Client: The target is the ribosomal processing cysteine protease Prp from an unclassified Quinella, possibly just one domain of it. The binder is a 72-residue minibinder.

Target sequence: MIVAEIYKQGDGKIIGFSVDGHANTAARGFDIYCAGASMMSQSTFLCLRDHLKRDFTWDAAHGRLMLRLKDPPDDKTEVAFQTMLIGMKELEKLAPQIIKVTEKNFLGGETK

Starting binder: MSEEEFRRRAKRFFREVAKRSPELREAAEELERAAEEDEENFLLKVNYGAFYIMLQARNDPELRELFIDAFQ

The predicted pose of the binder on its target:
């Protein structure tokens, strides 16, 4: 099963995501949904790095893609993330047994 | 992967779809043109356009393999 988690801060703006795509290698048709999820996450990464020029962490270890903004989110990062989220939700509608999308609120790791 | 490599892969995918699918040809040609010309909107259009084509073609073995090759 592909699991996409979307992380939001207190005002509802997205600050990151993770996509775990290695959970079910035996399902026929999994490869096209994995490719779709990869396309959406990679284009979001390219947009943040190359067009918006934001600072973020990016990790692809253990079959999991993870991105977390270091810069504060703004209206432009929100457009990029919401575009990805909309696409991921459409994949979930088509194949709810293959992909799951969860949105989570970060209560913040802010100190002081 | 670089944005140039991602753009190249997307353009190739749209071109091959247009060659193989009369039904999808107009959409694929527009998306190939967008990948060539409209740098600000390209990544947005690729997300929706390639996804739309994948949905229409997912039961076509050749188009499935082209999509997987391009984006996985």
């Amino acid at each position: 099963m592909i699991v996409a988690e979307i992380y939001k801060q207190g005002d509802g703006k997205i600050i990151g995501f993770s996509v775990d795509g290695h959970a079910n290698t035996a399902a026929r048709g999994f490869d096209i949904y994995c490719a779709g999820a990869s396309m959406m996450s990679q284009s979001t990464f390219l947009c943040l790095r190359d067009h918006l020029k934001r600072d973020f962490t990016w990790d692809a270890a253990h079959g999991r893609l993870m991105l977390r903004l270091k810069d504060p989110p703004d209206d432009k990062t929100e457009v990029a993330f919401q575009t990805m989220l909309i696409g991921m939700k459409e994949l979930e509608k088509l194949a709810p047994q293959i992909i799951k999308v969860t949105e989570k609120n970060f209560l913040g790791g802010e100190t002081k | 992967m670089s944005e140039e490599e991602f753009r190249r892969r997307a353009k190739r995918f749209f071109r091959e779809v247009a060659k193989r699918s009369p039904e999808l040809r107009e959409a694929a040609e527009e998306l190939e043109r967008a990948a060539e010309e409209d740098e600000e909107n390209f990544l947005l259009k690729v997300n929706y356009g390639a996804f739309y084509i994948m949905l229409q073609a997912r039961n076509d073995p050749e188009l499935r393999e082209l999509f997987i090759d391009a984006f996985q």

What is the site like?

Consultant: It is a mostly helical surface, with hydrophobic side chains such as the target's Ile32, Met39, Leu46 and Leu91 among charged ones such as Asp31, Asp50 and Glu90. All structures and binding effects here are computed predictions, not measurements. Each mutant is compared with the template, meaning the best design so far.

Client: Give me a call on the binder's Met1 to Ala with Ile68 to Thr: keep, cut, or indifferent?

Consultant: Cut; predicted binding worsens. In the template, Met1 touches the target's Gln42, and Ile68 lies against its Asp31 and Ile32. Both replacements remove hydrophobic surface, but the mutant cannot be placed reliably, and either could be responsible.

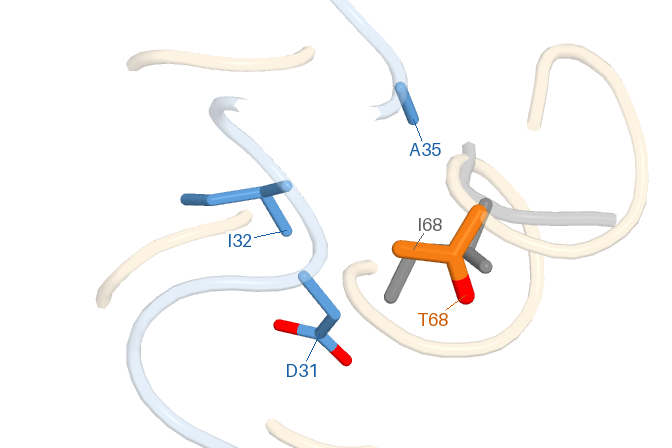
Ile68 to Thr near the target's Asp31, Ile32 and Ala35, with the old side chain gray, the new one orange and target residues blue. The close-ups each come from a single predicted structure, whose polar contacts are dashed; the text goes by what most predictions agree on, which may be fewer bonds.

Client: Does Arg64 to Ile gain or lose affinity?

Consultant: It loses affinity in the prediction. Arg64, in the binder's fourth helix, rests on the target's Ile32. The new contacts are uncertain, but isoleucine may lack the reach, and it has no positive charge to complement the target's nearby Asp31.

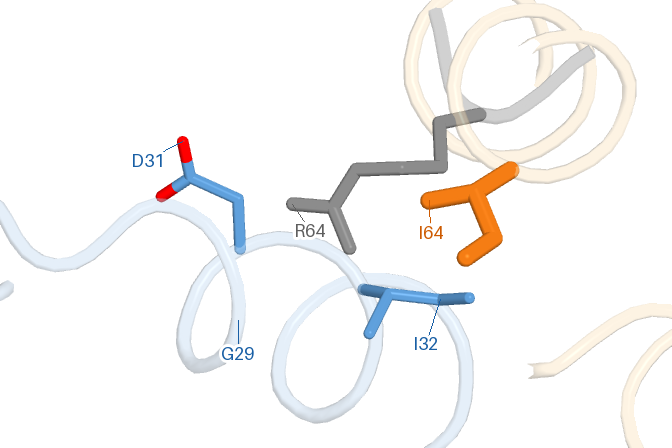
Arg64 to Ile beside the target's Gly29, Asp31 and Ile32.

Client: If Phe6 to Leu were the only difference, would binding remain the same?

Consultant: No, it is predicted to decrease. From the binder's first helix, Phe6 covers the target's Met39, Ser43 and Leu46. No dependable arrangement emerges for leucine, which probably fills that space less well than a broad ring.

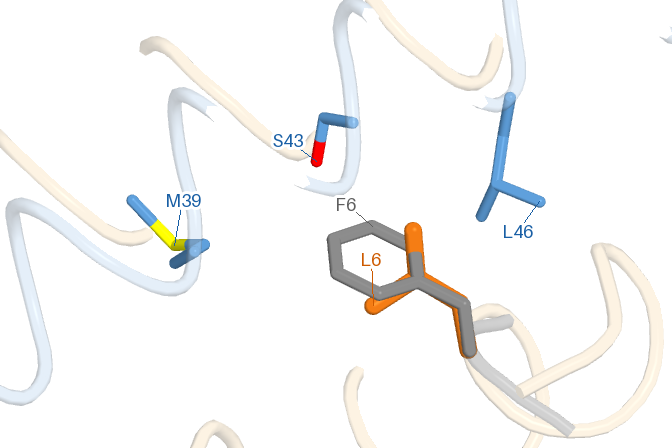
Phe6 to Leu with the target's Met39, Ser43 and Leu46.

Client: What is your call on Leu44 to Phe with Met54 to Ser?

Consultant: Cut; modelled binding worsens sharply. Both sit in the binder's third helix, Leu44 against the target's Thr83 and Met54 against its Ile32. The ring might crowd one spot, or serine leave a gap at the other, but the mutant's placement is too uncertain to tell.

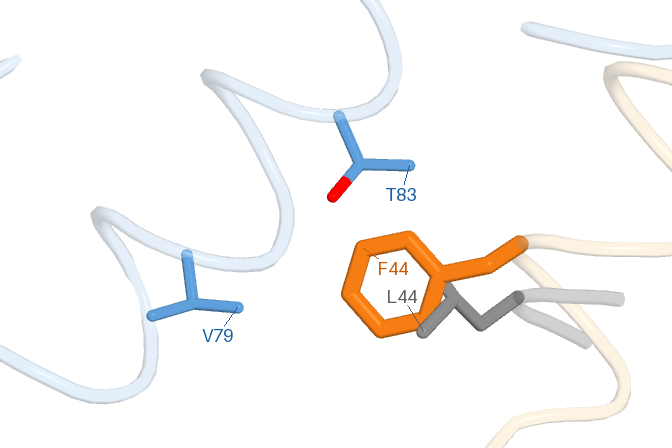
Leu44 to Phe near the target's Val79 and Thr83.

Client: Is affinity gained or lost by Phe67 to Met with Phe71 to Tyr?

Consultant: A great deal is predicted to be lost. Phe67 spreads over the target's Ile32, Ala35, Gly36 and Met39. Phe71 also meets Met39, and its backbone hydrogen-bonds to the target's Ser38. The mutant finds no convincing fit; losing one ring or adding a hydroxyl to the other could each disturb this hydrophobic patch.

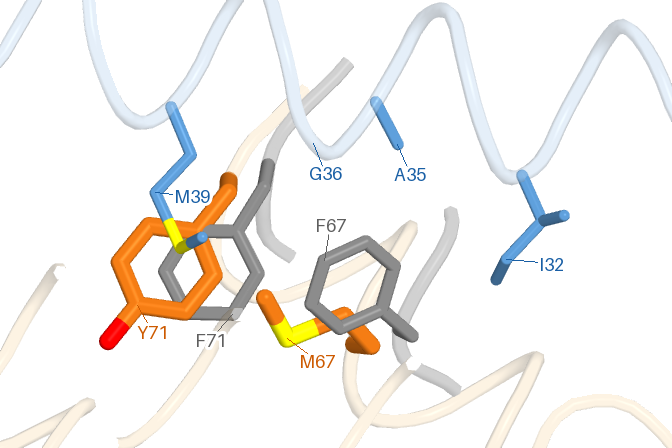
Phe67 to Met and Phe71 to Tyr over the target's Ile32, Ala35, Gly36 and Met39.

Client: Would binding stay the same given Leu43 to Ala with Phe71 to Leu?

Consultant: No, it is expected to fall steeply. The binder's Leu43 nestles against the target's Leu46 and Cys47, while Phe71 covers its Met39. Shrinking both plausibly loosens two separate patches, although the mutant's position is unresolved and the blame cannot be divided.

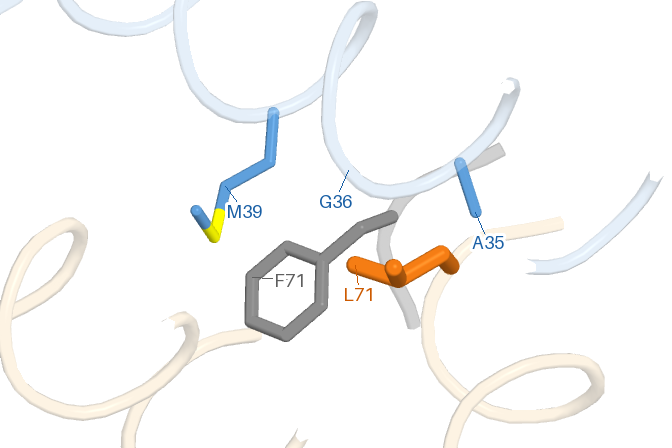
Phe71 to Leu, overlaid on the template's pose, with the target's Ala35, Gly36 and Met39.

Client: Keep, cut, or indifferent on Asn47 to Thr?

Consultant: Keep; predicted binding improves, and this mutant becomes the template. Asn47, in the third helix, touches the target's Met40 and hydrogen-bonds to its Ser43. Threonine retains both interactions and also fits against Met39 and Ser43, probably because it combines a hydroxyl with a methyl group. Elsewhere, the binder's Leu43 reaches the target's His51, and Phe6 slips off Ser43.

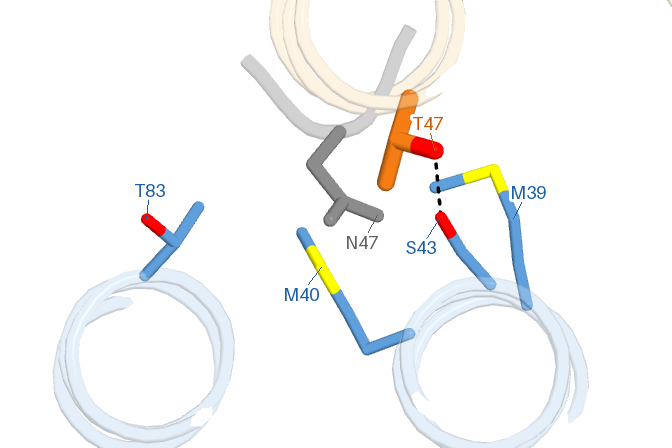
Asn47 to Thr among the target's Met39, Met40, Ser43 and Thr83.

Client: Does Tyr48 to Phe with Phe67 to Asn gain or lose affinity?

Consultant: It loses heavily in the prediction, with no trustworthy placement. Tyr48, which starts out against the target's Thr83, gives up its hydroxyl. Asparagine puts a small polar amide where Phe67 covers hydrophobic surface. I suspect that more, but neither replacement is isolated.

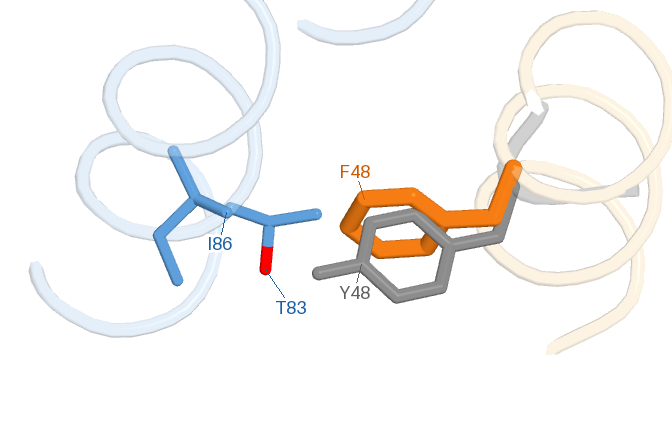
Tyr48 to Phe, overlaid on the template's pose, near the target's Thr83 and Ile86.

Client: If Phe71 to Leu were the only difference, would binding hold steady?

Consultant: No, computed binding drops sharply. Phe71 leans on the target's Met39, and with leucine the complex is no longer well defined. This replacement is damaging on its own, which suggests that the ring's size or shape matters beyond simple hydrophobicity.

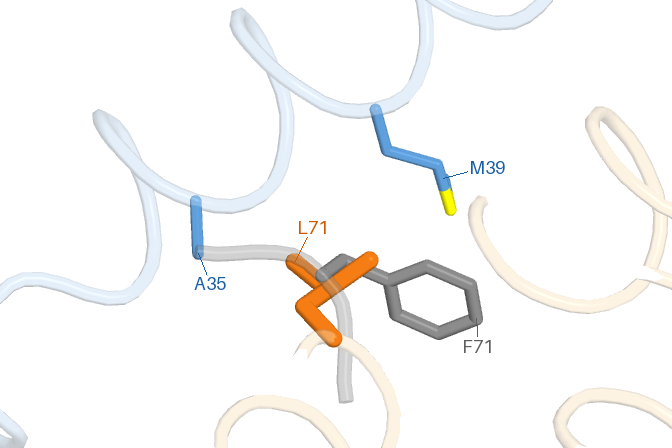
Phe71 to Leu beside the target's Ala35 and Met39.

Client: Give me a call on Glu3 to Lys.

Consultant: Indifferent; predicted binding is about flat, so Glu3 stays. It sits near the target's like-charged Asp50, but touches and hydrogen-bonds to its His51. Lysine only grazes the target's Leu46, Arg49 and Asp50, and the binder's Leu43 also loses His51. Relief from repulsion may roughly cancel the lost contacts.

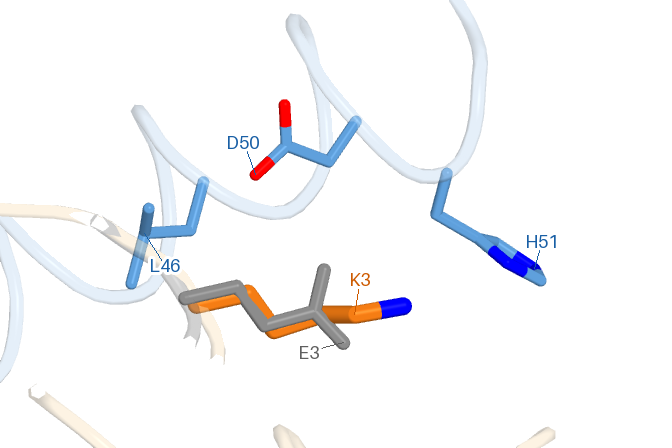
Glu3 to Lys near the target's Leu46, Asp50 and His51.

Client: Does Phe42 to Lys gain or lose affinity?

Consultant: It gains a great deal of predicted affinity and becomes the template. The binder's Phe42 only brushes the target's His51, and lysine makes no lasting contact. Elsewhere, Glu3 picks up the target's Leu46 and Phe6 regains its Ser43, while Leu43 loses His51 and Leu44 loses Thr83. These shifts hardly explain so large a gain; lysine may simply suit an exposed position better.

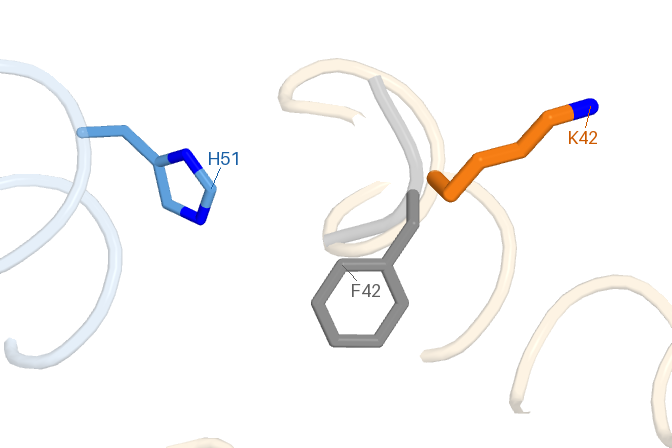
Phe42 to Lys near the target's His51.

Client: Would Glu3 to Gln with Phe6 to Leu leave binding unchanged?

Consultant: No, it is predicted to decrease greatly. Glutamine hydrogen-bonds to the target's Asp50 and still touches Leu46, but gives up His51. Leu6 keeps only the target's Leu46, losing Met39 and Ser43. The binder's Leu43 and Ala50 also separate from the target's Cys47 and Met39, respectively. Phe6 to Leu also hurts alone, so it likely contributes.

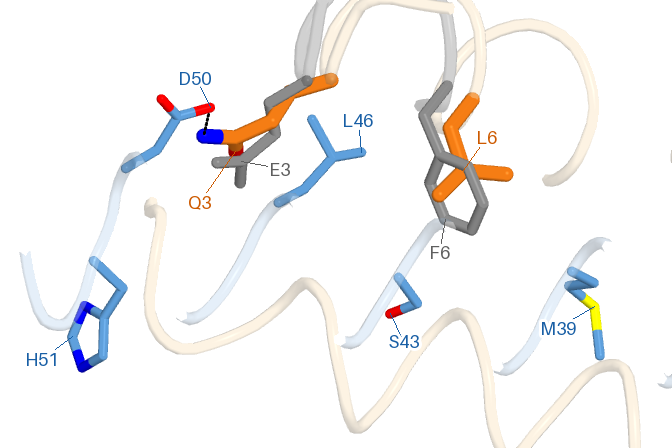
Glu3 to Gln and Phe6 to Leu with the target's Met39, Ser43, Leu46, Asp50 and His51.

Client: Keep, cut, or indifferent on Leu43 to Lys?

Consultant: Cut; modelled binding is far worse. The binder's Leu43 sits against the target's Leu46 and Cys47. Lysine yields no reliable arrangement, presumably because burying a charge against those nonpolar side chains is costly.

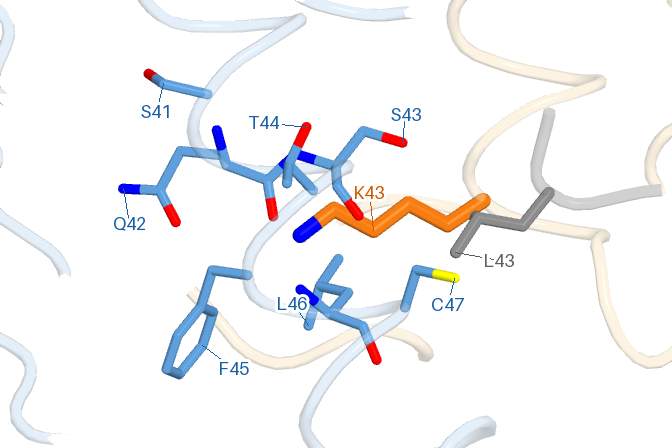
Leu43 to Lys, overlaid on the template's pose, along the target's helix from Ser41 to Cys47.

Client: Does affinity rise or fall for Met54 to Trp with Phe67 to Asn?

Consultant: It falls steeply in the prediction, and the docking is uncertain. Both template residues touch the target's Ile32, with Phe67 extending across Ala35, Gly36 and Met39. Tryptophan may be too bulky or asparagine too polar. Every mutant so far that replaces Phe67 fares badly, but always with a second replacement.

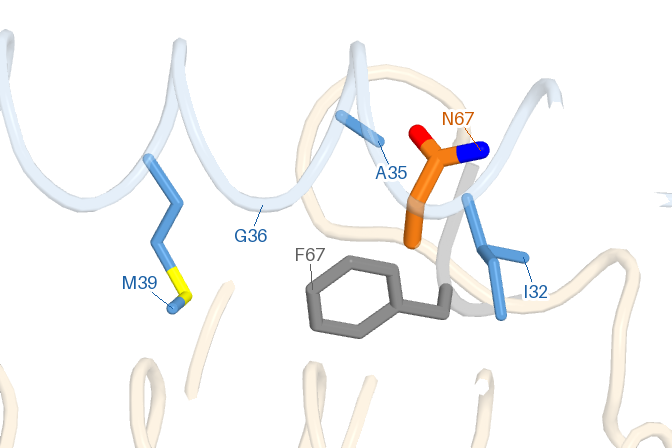
Phe67 to Asn, overlaid on the template's pose, with the target's Ile32, Ala35, Gly36 and Met39.

Client: Would binding remain the same given Phe51 to Leu with Tyr52 to Gln?

Consultant: No, it is predicted to increase, and both enter the template. Leu51 keeps the phenylalanine's contacts with the target's Met39, Gly87 and Leu91, but releases Met40 and Glu90. Tyr52 has no persistent partner, whereas Gln52 hydrogen-bonds to Glu90. The binder's Leu44 also settles onto the target's Cys47, Val79 and Ala80. The third helix may seat better, though neither replacement can claim the credit alone.

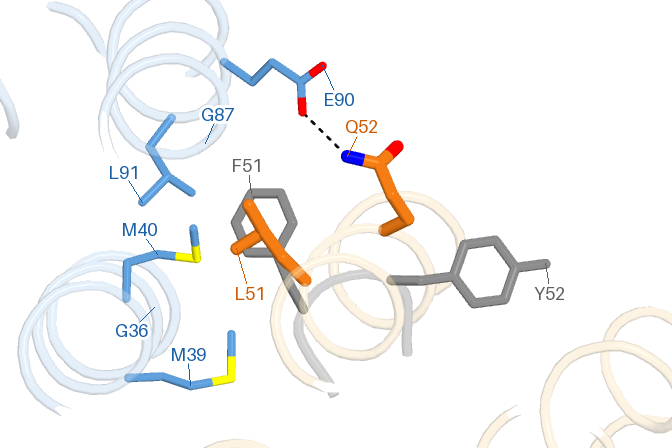
Phe51 to Leu and Tyr52 to Gln with the target's Gly36, Met39, Met40, Gly87, Glu90 and Leu91.

Client: What is your call on Phe6 to Tyr?

Consultant: Indifferent; computed binding is about level, so Phe6 stays. Tyrosine holds on to the target's Met39 and Leu46 while losing Ser43. Taken with the leucine result, this suggests that the aromatic ring matters and an added hydroxyl is tolerated.

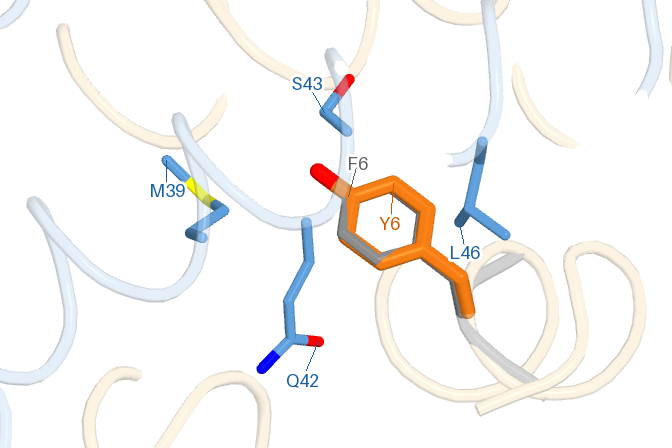
Phe6 to Tyr near the target's Met39, Gln42, Ser43 and Leu46.

Client: Does Leu44 to Glu gain or lose affinity?

Consultant: It loses predicted affinity. Leucine fits against the target's Cys47, Val79 and Ala80. Glutamate trades that packing for a hydrogen bond to the Ala80 backbone, and the binder's Arg58 leaves the target's Leu94. The bond probably cannot repay the cost of putting a charge in a hydrophobic spot.

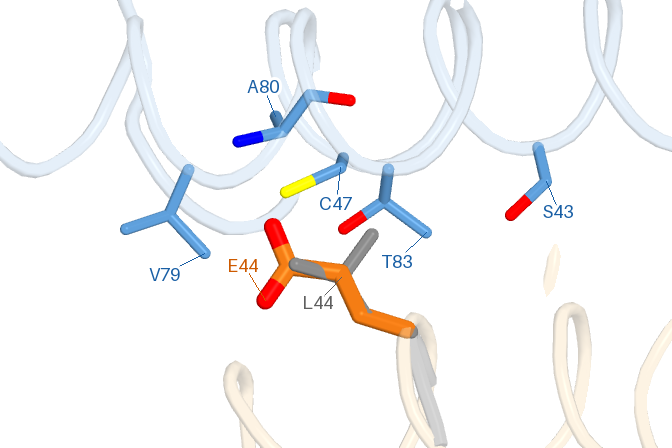
Leu44 to Glu among the target's Ser43, Cys47, Val79, Ala80 and Thr83.

Client: Which design comes out best overall?

Consultant: The one carrying Phe42 to Lys, Asn47 to Thr, Phe51 to Leu and Tyr52 to Gln. It is predicted to bind far better than the starting design, with a confidently modelled interface.

Final binder: MSEEEFRRRAKRFFREVAKRSPELREAAEELERAAEEDEENKLLKVTYGALQIMLQARNDPELRELFIDAFQ

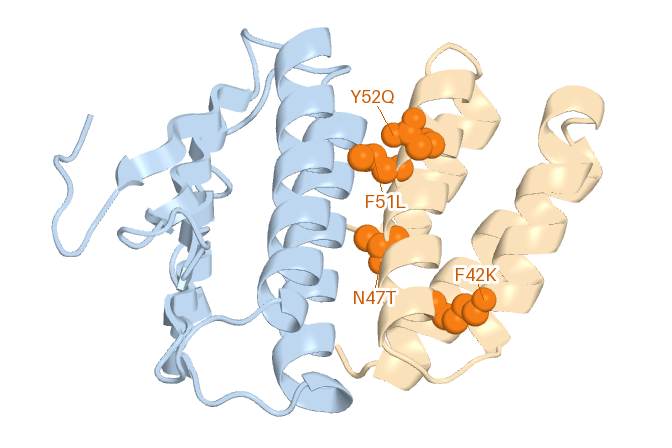
The final complex, with the target pale blue, the binder pale orange and side chains that differ from the start as orange spheres.

Client: So what does this target want from a binder?

Consultant: The predictions favor hydrophobic cover around the target's Met39, with aromatic rings at binder positions 6 and 71, and probably 67. They favor leucine at binder positions 43 and 44, facing the target's Leu46, Cys47, Val79 and Ala80. At binder position 47, threonine supplies both packing and a hydrogen bond to the target's Ser43.

The binder's Leu51 and Gln52 are favored as a pair, near the target's Leu91 and Glu90. So are Arg64, which forms a salt bridge with the target's Asp31 in the final model, and Lys42, which has no steady target contact.

The predictions argue against shrinking the rings at binder positions 6 and 71 to leucine, shortening Arg64 to isoleucine, or putting charge into the hydrophobic contacts at positions 43 and 44.